An isoleucine stands on a helix at the binding site, offering a branched, oily side chain a turn away from a leucine and a glutamate. It belongs to the target, a DUF2284 domain-containing protein from Bacillota, and the binder facing it is a nanobody.

Target sequence: MTRANIEKKITEYPIFEYAFFDPAEINFYEAVRTICKLECPQYGNSWSCPPAVGTLEECKERCLGYDHAFIFSTISEVSDILNMDEMLATHCEHIEIVEAIKADVFGQHEDKLILTAESCAICEECGYPDEACKHRDKMYPCVESHAISVTDICEKHQLSFLNGYNVITWFGMIFFNNHQGAHAV

Starting nanobody: EVQLLESGGGEVQPGGSLRLSCAASGFTISGRLMSWYRQAPGKQREWVSTINSDGRTGYAESVKGRFTISRDNAKNTLYLQMSSLRAEDTAVYYCATYERYGGRVYPGPPEYWGQGTLVTVKP

Computed backbone of the complex, before any changes:
């Protein structure tokens, strides 16, 4: 599937903005992983977060193993951006869009990596480290778990990070390959 | 107007110690994530240490065990205690903090920076 065909399909989904870029452009920050450790209650408690996702170097190598990166955003209006229940509801809506894009646009890409906003929220209490993940096909690590800064990418690719006082913006990233070269005979 | 002013830099012998201070004005550091960065001549600026509002800390591997970040919210001041200094610690040291978006901090390069203070470790 060509870049142009992918772009045609993604415009059928309720995303706000998007960009395609080379994974080699990504800056991987030790500080981002440390901020996750200091600020996120899911650090060390989820398959979607460090240390489960691997070291910074392992995450970097994983991302750089792909030919292309796709970033997109969704926006949601809320009554109070500090209300956790509203935030979680908008996150669920975002994940539904991620799932639809995964299946309908990238369904033919067998080797792909999906990173989302926030830690995985499927289970009330994640089984990490004692139990294997029961939802591996729907468990997506957060972008920051891979030492990636969303604001850095937004600045580089002219994407809006803030879209209004009572507007939540969620991001997703999909790494994928061009398969035509891999099967040349 | 957010302002950060570093001080305490200077020349030191290898193995020596220095304490850097960062005075904040125009905002309070209470409740904020605060960081130190450094930039050696001809190199990119690199992260050194971060302290959160609860006093929990993180350090780059290159300085872990030698540097201690701390905060005094009453004095609106961030500190970096540096010990066992090496030639590779020679750099301009920057105090930095982050913009908050809807009550959230998004990890990445800081939005606010001081002007820096030079630390020189003699060969």
């Amino acid at each position: 599937m060509t870049r142009a065909n992918i772009e045609k399909k993604i415009t059928e989904y309720p995303i706000f903005e998007y960009a395609f870029f080379d994974p080699a452009e990504i800056n991987f920050y030790e500080a981002v992983r440390t901020i996750c450790k200091l600020e996120c209650p899911q650090y060390g408690n989820s398959w979607s977060c460090p240390p489960a996702v691997g070291t910074l170097e392992e995450c970097k190598e994983r991302c750089l193993g792909y030919d292309h990166a796709f970033i997109f955003s969704t926006i949601s209006e809320v009554s109070d951006i500090l209300n956790m229940d509203e935030m979680l509801a908008t996150h669920c809506e975002h994940i539904e869009i991620v799932e639809a894009i995964k299946a309908d646009v990238f369904g033919q890409h067998e080797d792909k990596l999906i990173l989302t906003a926030e830690s995985c929220a499927i289970c009330e209490e994640c089984g990490y480290p004692d139990e294997a993940c029961k939802h591996r096909d729907k468990m997506y690590p957060c972008v920051e778990s891979h030492a990636i800064s969303v604001t850095d990418i937004c600045e580089k690719h002219q994407l809006s990070f803030l879209n209004g006082y009572n507007v939540i913006t969620w991001f997703g990233m999909i790494f994928f390959n061009n398969h035509q070269g891999a099967h040349a005979v | 107007e957010v302002q950060l002013l570093e001080s305490g830099g200077g020349e030191v012998q290898p193995g020596g110690s220095l304490r850097l201070s960062c005075a904040a004005s125009g905002f309070t550091i209470s409740g904020r994530l605060m960081s130190w960065y450094r930039q050696a001549p001809g190199k990119q600026r690199e992260w050194v240490s971060t302290i959160n509002s609860d006093g929990r800390t993180g350090y780059a591997e290159s300085v872990k065990g030698r540097f201690t970040i701390s905060r005094d919210n009453a004095k609106n001041t961030l500190y970096l205690q540096m010990s066992s200094l090496r030639a590779e610690d020679t750099a301009v040291y920057y105090c930095a903090t982050y913009e908050r978006y809807g009550g959230r901090v998004y990890p990445g390069p800081p939005e606010y920076w001081g002007q820096g203070t030079l630390v020189t470790v003699k060969p």

However plausible they seem, all structures and binding effects here are computed, not measured. Numbering is sequential along each chain and follows no antibody scheme. Each mutation is made in the reference, the best nanobody so far.

## Mutant 1: p.Pro107Met

Pro107 in CDR3 rests against target Val32, Ile35 and Glu144, and its backbone hydrogen-bonds to Ser149. What does a flexible methionine do here?

Result: Predicted binding is essentially unchanged, so the reference stays. Met107 keeps only the Glu144 contact. Binder Tyr101 gains target Ile81 while binder Pro109 loses target Tyr29, and the changes may cancel out.

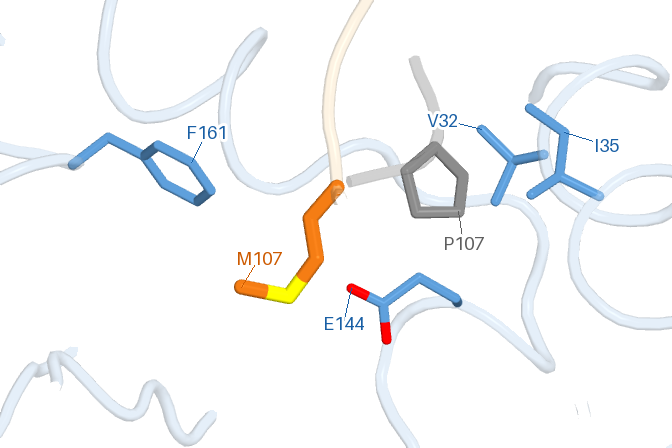
The p.Pro107Met site, with the old side chain gray, the new one orange, and target Val32, Ile35, Glu144 and Phe161 blue. Only one of the repeated predictions is pictured each time, with dashes for its possible hydrogen bonds; a bond that most other predictions lack is treated as absent in the text.

## Mutant 2: p.Arg56Lys

Arg56 in CDR2 leans on target Leu38 and hydrogen-bonds to its backbone. Can lysine, also positive, stand in?

Result: Predicted affinity is similar, and Arg56 is retained. Lys56 only grazes Leu38, suggesting that the arginine's contacts contribute little.

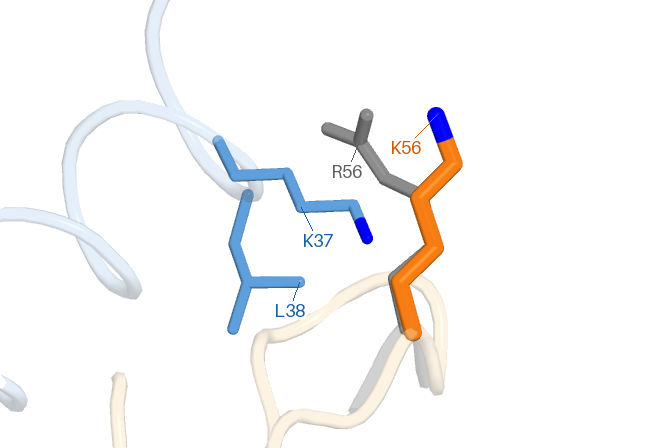
The p.Arg56Lys site beside target Lys37 and Leu38.

## Mutant 3: p.Asn52Val

Asn52 in CDR2 hydrogen-bonds to target Glu39 and the backbone of Leu38. What happens with nonpolar valine?

Result: The mutation is predicted to weaken binding greatly and is dropped. Val52 touches both residues, but its side chain cannot hydrogen-bond, which probably leaves polar target groups without a partner.

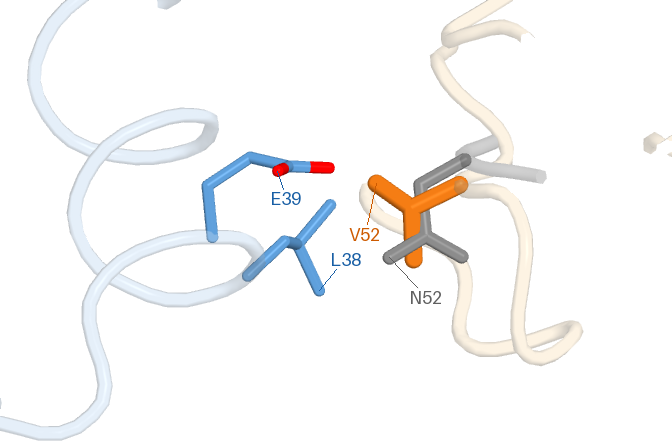
The p.Asn52Val site with target Leu38 and Glu39.

## Mutant 4: p.Pro107Phe

Binder Pro107 still contacts target Val32, Ile35, Glu144 and Ser149. How does an aromatic ring fare?

Result: Predicted affinity holds steady, and proline stays. Phe107 lies against target Ile35, Cys36 and Glu144. Among other changes, binder Arg100 forms a salt bridge with target Glu39 and binder Pro109 leaves target Tyr29. The added contacts bring no evident advantage.

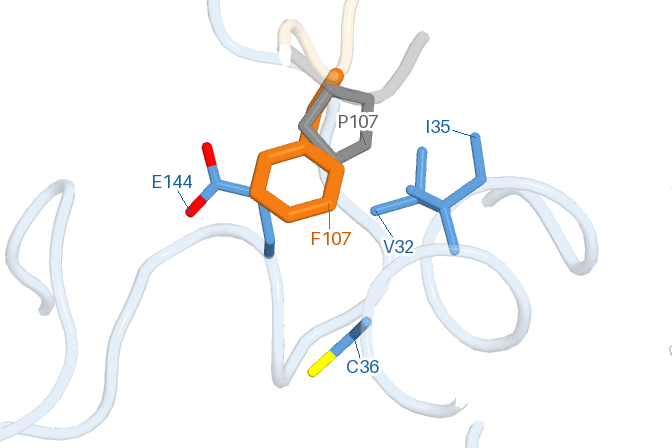
The p.Pro107Phe site among target Val32, Ile35, Cys36 and Glu144.

## Mutant 5: p.Gly108Tyr

Gly108 in CDR3 only brushes target Val32, Ser149 and Thr151. What comes of adding a large side chain?

Result: Predicted binding is stronger, and this mutant becomes the reference. Tyr108 nestles against target Tyr29, Ala31, Val32 and Ser149, while its backbone hydrogen-bonds to Ser149 and Thr151. Binder Pro107 gives up target Val32 and Ile35, and binder Tyr106 loses target Phe161. Filling space that glycine leaves empty probably outweighs those losses.

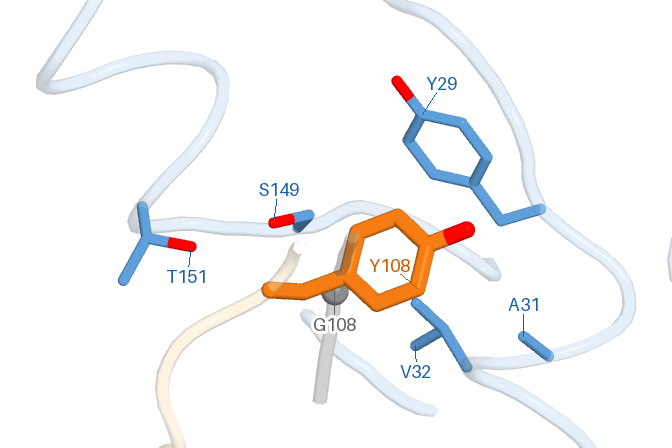
The p.Gly108Tyr site with target Tyr29, Ala31, Val32, Ser149 and Thr151.

## Mutant 6: p.Pro107Asp

With Tyr108 beside it, binder Pro107 now sits against target Phe161. How is a negative charge received?

Result: There is no appreciable change in predicted binding, and the reference stands. Asp107 scarcely reaches target Thr151 and Phe161, so the proline's packing appears dispensable.

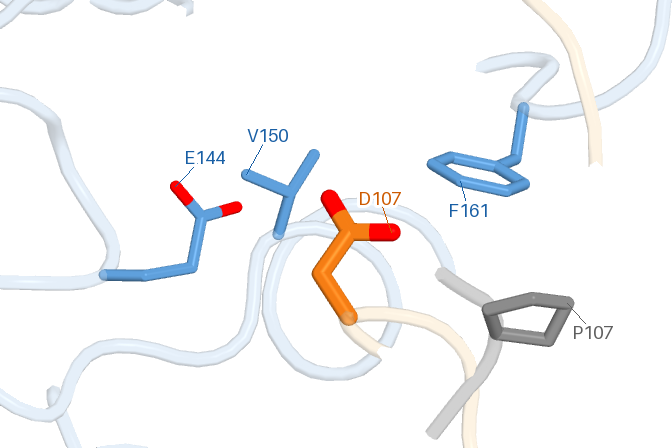
The p.Pro107Asp site near target Glu144, Val150 and Phe161, with the old binder overlaid on the new pose.

## Mutant 7: p.Val105Met

Val105 in CDR3 makes only glancing contact with target Phe161. Does a longer side chain matter?

Result: Predicted affinity stays level, so valine remains. Met105 meets target Glu39, binder Tyr106 gains target Phe161 and Leu162, and binder Pro107 regains target Ile35. The contacts do not explain why no benefit follows.

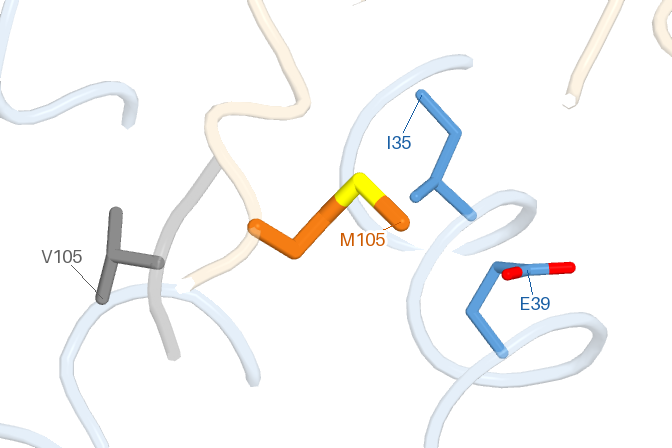
The p.Val105Met site near target Ile35 and Glu39, with the old binder overlaid on the new pose.

## Mutant 8: p.Pro109Glu

Pro109 in CDR3 now just skims target Thr151. What follows when its rigid ring gives way to glutamate?

Result: The mutation is expected to enhance affinity and joins Tyr108 in the reference. Glu109 hydrogen-bonds to target Ser149 and lies against both Ser149 and Thr151. A carboxylate plausibly suits this hydroxyl-bearing patch.

Rearrangement may also contribute. Binder Tyr108 trades target Tyr29 for Ile35, while binder Val105 and Tyr106 gain target Glu39 and Phe161, respectively. Binder Tyr101 loses target Leu162, and binder Asn52 loses its hydrogen bond to target Glu39, which therefore seems expendable.

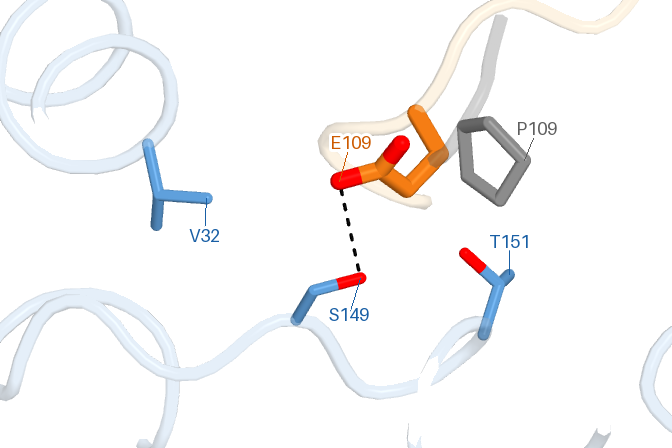
The p.Pro109Glu site near target Val32, Ser149 and Thr151, with the old binder overlaid on the new pose.

## Mutant 9: p.Leu33Val

Leu33 in CDR1 presses against target Ile35 and Glu39. How does a shorter hydrophobic residue compare?

Result: Predicted affinity is much lower, and leucine is kept. Val33 touches Glu39 but misses Ile35, and the nanobody shifts. Binder Tyr108 also loses target Ile35, while binder Pro107 moves onto it from target Thr151 and Phe161. Leucine's reach probably helps seat the whole binder on the helix.

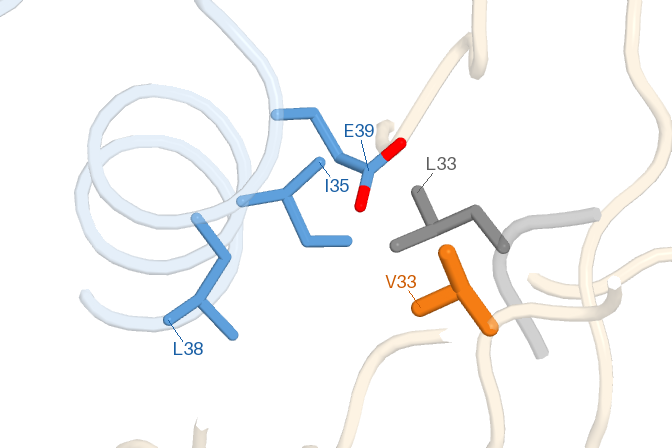
The p.Leu33Val site facing target Ile35, Leu38 and Glu39.

## Mutant 10: p.Pro107Asp

With Glu109 in place, binder Pro107 touches target Thr151 and Phe161. Does aspartate behave differently in this setting?

Result: Predicted binding is again comparable, and proline remains. Asp107 keeps both contacts and hydrogen-bonds to Thr151, and binder Tyr101 bonds to the backbone of target Gly164. These gains may be offset as binder Glu109 nears the like-charged target Asp152 and binder Val105 and Tyr108 lose some packing.

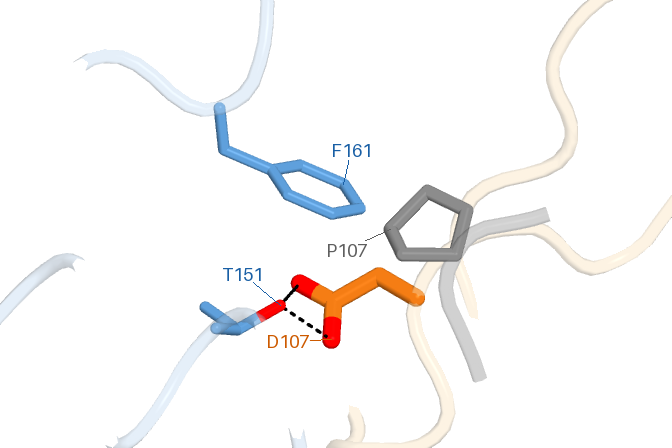
The p.Pro107Asp site with target Thr151 and Phe161.

## Mutant 11: p.Arg56Asp

Binder Arg56 still touches target Leu38 and bonds to its backbone. What does reversing the charge do?

Result: Expected affinity hardly moves, so the reference is unchanged. Asp56 makes minimal contact with Leu38, and charge seems unimportant here.

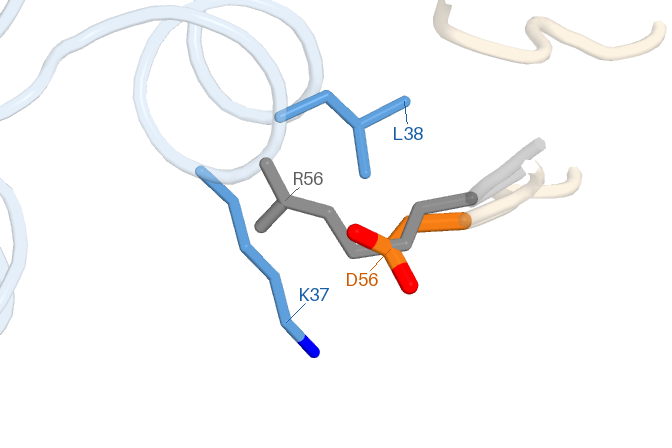
The p.Arg56Asp site beside target Lys37 and Leu38.

## Mutant 12: p.Arg56Ser

Binder Arg56 reaches target Leu38 with a long side chain. What if small, neutral serine replaces it?

Result: The mutant is predicted to bind about equally well and is not adopted. Ser56 nearly loses Leu38, while binder Asn52 recovers its hydrogen bond to target Glu39. Length apparently matters little at position 56.

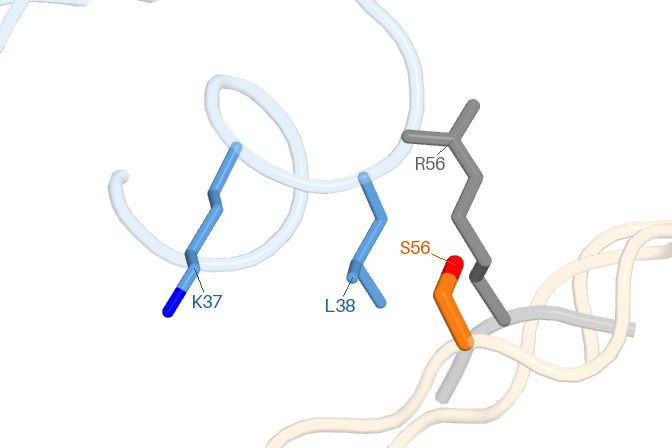
The p.Arg56Ser site beside target Lys37 and Leu38.

## Mutant 13: p.Thr50Ile

Thr50 in CDR2 rests on target Leu38. How does the more hydrophobic isoleucine fit?

Result: Predicted binding is much the same, and threonine stays. Ile50 contacts target Thr34 and Ile35 instead, probably an even exchange along the helix.

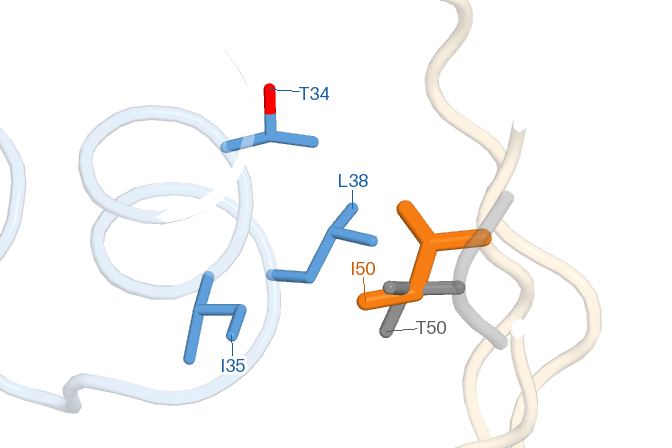
The p.Thr50Ile site with target Thr34, Ile35 and Leu38.

## Mutant 14: p.Arg56Tyr

Binder Arg56 offers target Leu38 both packing and a hydrogen bond. What does tyrosine, capable of both, provide?

Result: The effect on predicted affinity is neutral, and arginine remains. Tyr56 only brushes Leu38, like the other replacements, which suggests a peripheral position.

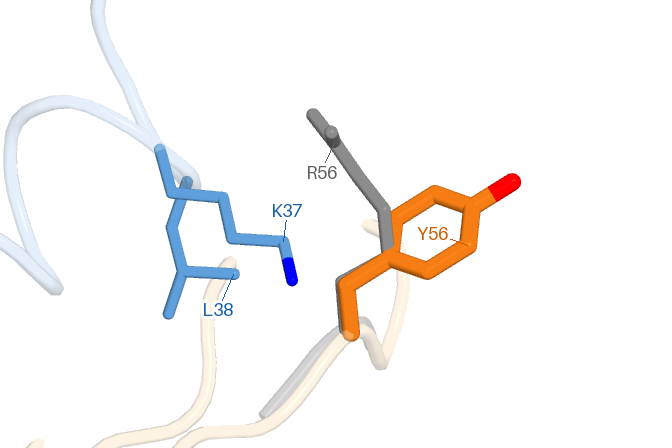
The p.Arg56Tyr site beside target Lys37 and Leu38.

## Mutant 15: p.Arg104Tyr

Arg104 in CDR3 forms a salt bridge with target Glu118. What happens with an uncharged ring?

Result: Predicted binding is on a par with the reference, which is kept. Tyr104 settles against target Met84, and this packing may compensate for the lost salt bridge.

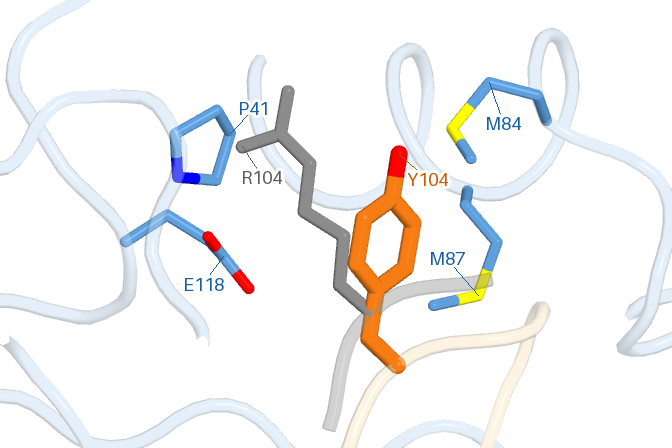
The p.Arg104Tyr site among target Pro41, Met84, Met87 and Glu118.

## What the target asks of a binder

The best design carries p.Gly108Tyr and p.Pro109Glu, and its predicted binding is far stronger than that of the starting nanobody, with a confidently modelled interface.

Final nanobody: EVQLLESGGGEVQPGGSLRLSCAASGFTISGRLMSWYRQAPGKQREWVSTINSDGRTGYAESVKGRFTISRDNAKNTLYLQMSSLRAEDTAVYYCATYERYGGRVYPYEPEYWGQGTLVTVKP

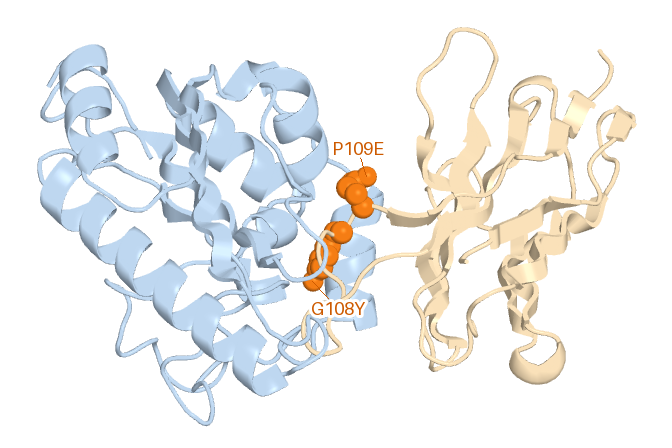
The final complex, with the target pale blue, the binder pale orange and the mutated side chains as orange spheres.

The predictions favor a binder that grips the target helix around Ile35 and Leu38. Binder position 33 appears to need a hydrophobic side chain long enough to reach target Ile35, and position 52 a polar one that hydrogen-bonds to the backbone of target Leu38. Valine is best avoided at both.

In CDR3, the predictions favor tyrosine at 108, covering target Val32, Ile35, Cys36 and Glu144, and glutamate at 109, hydrogen-bonding to target Ser149. Binder positions 50, 56, 104, 105 and 107 tolerate the replacements tried without benefit, so extra contacts there should not be taken as a sign of higher predicted affinity.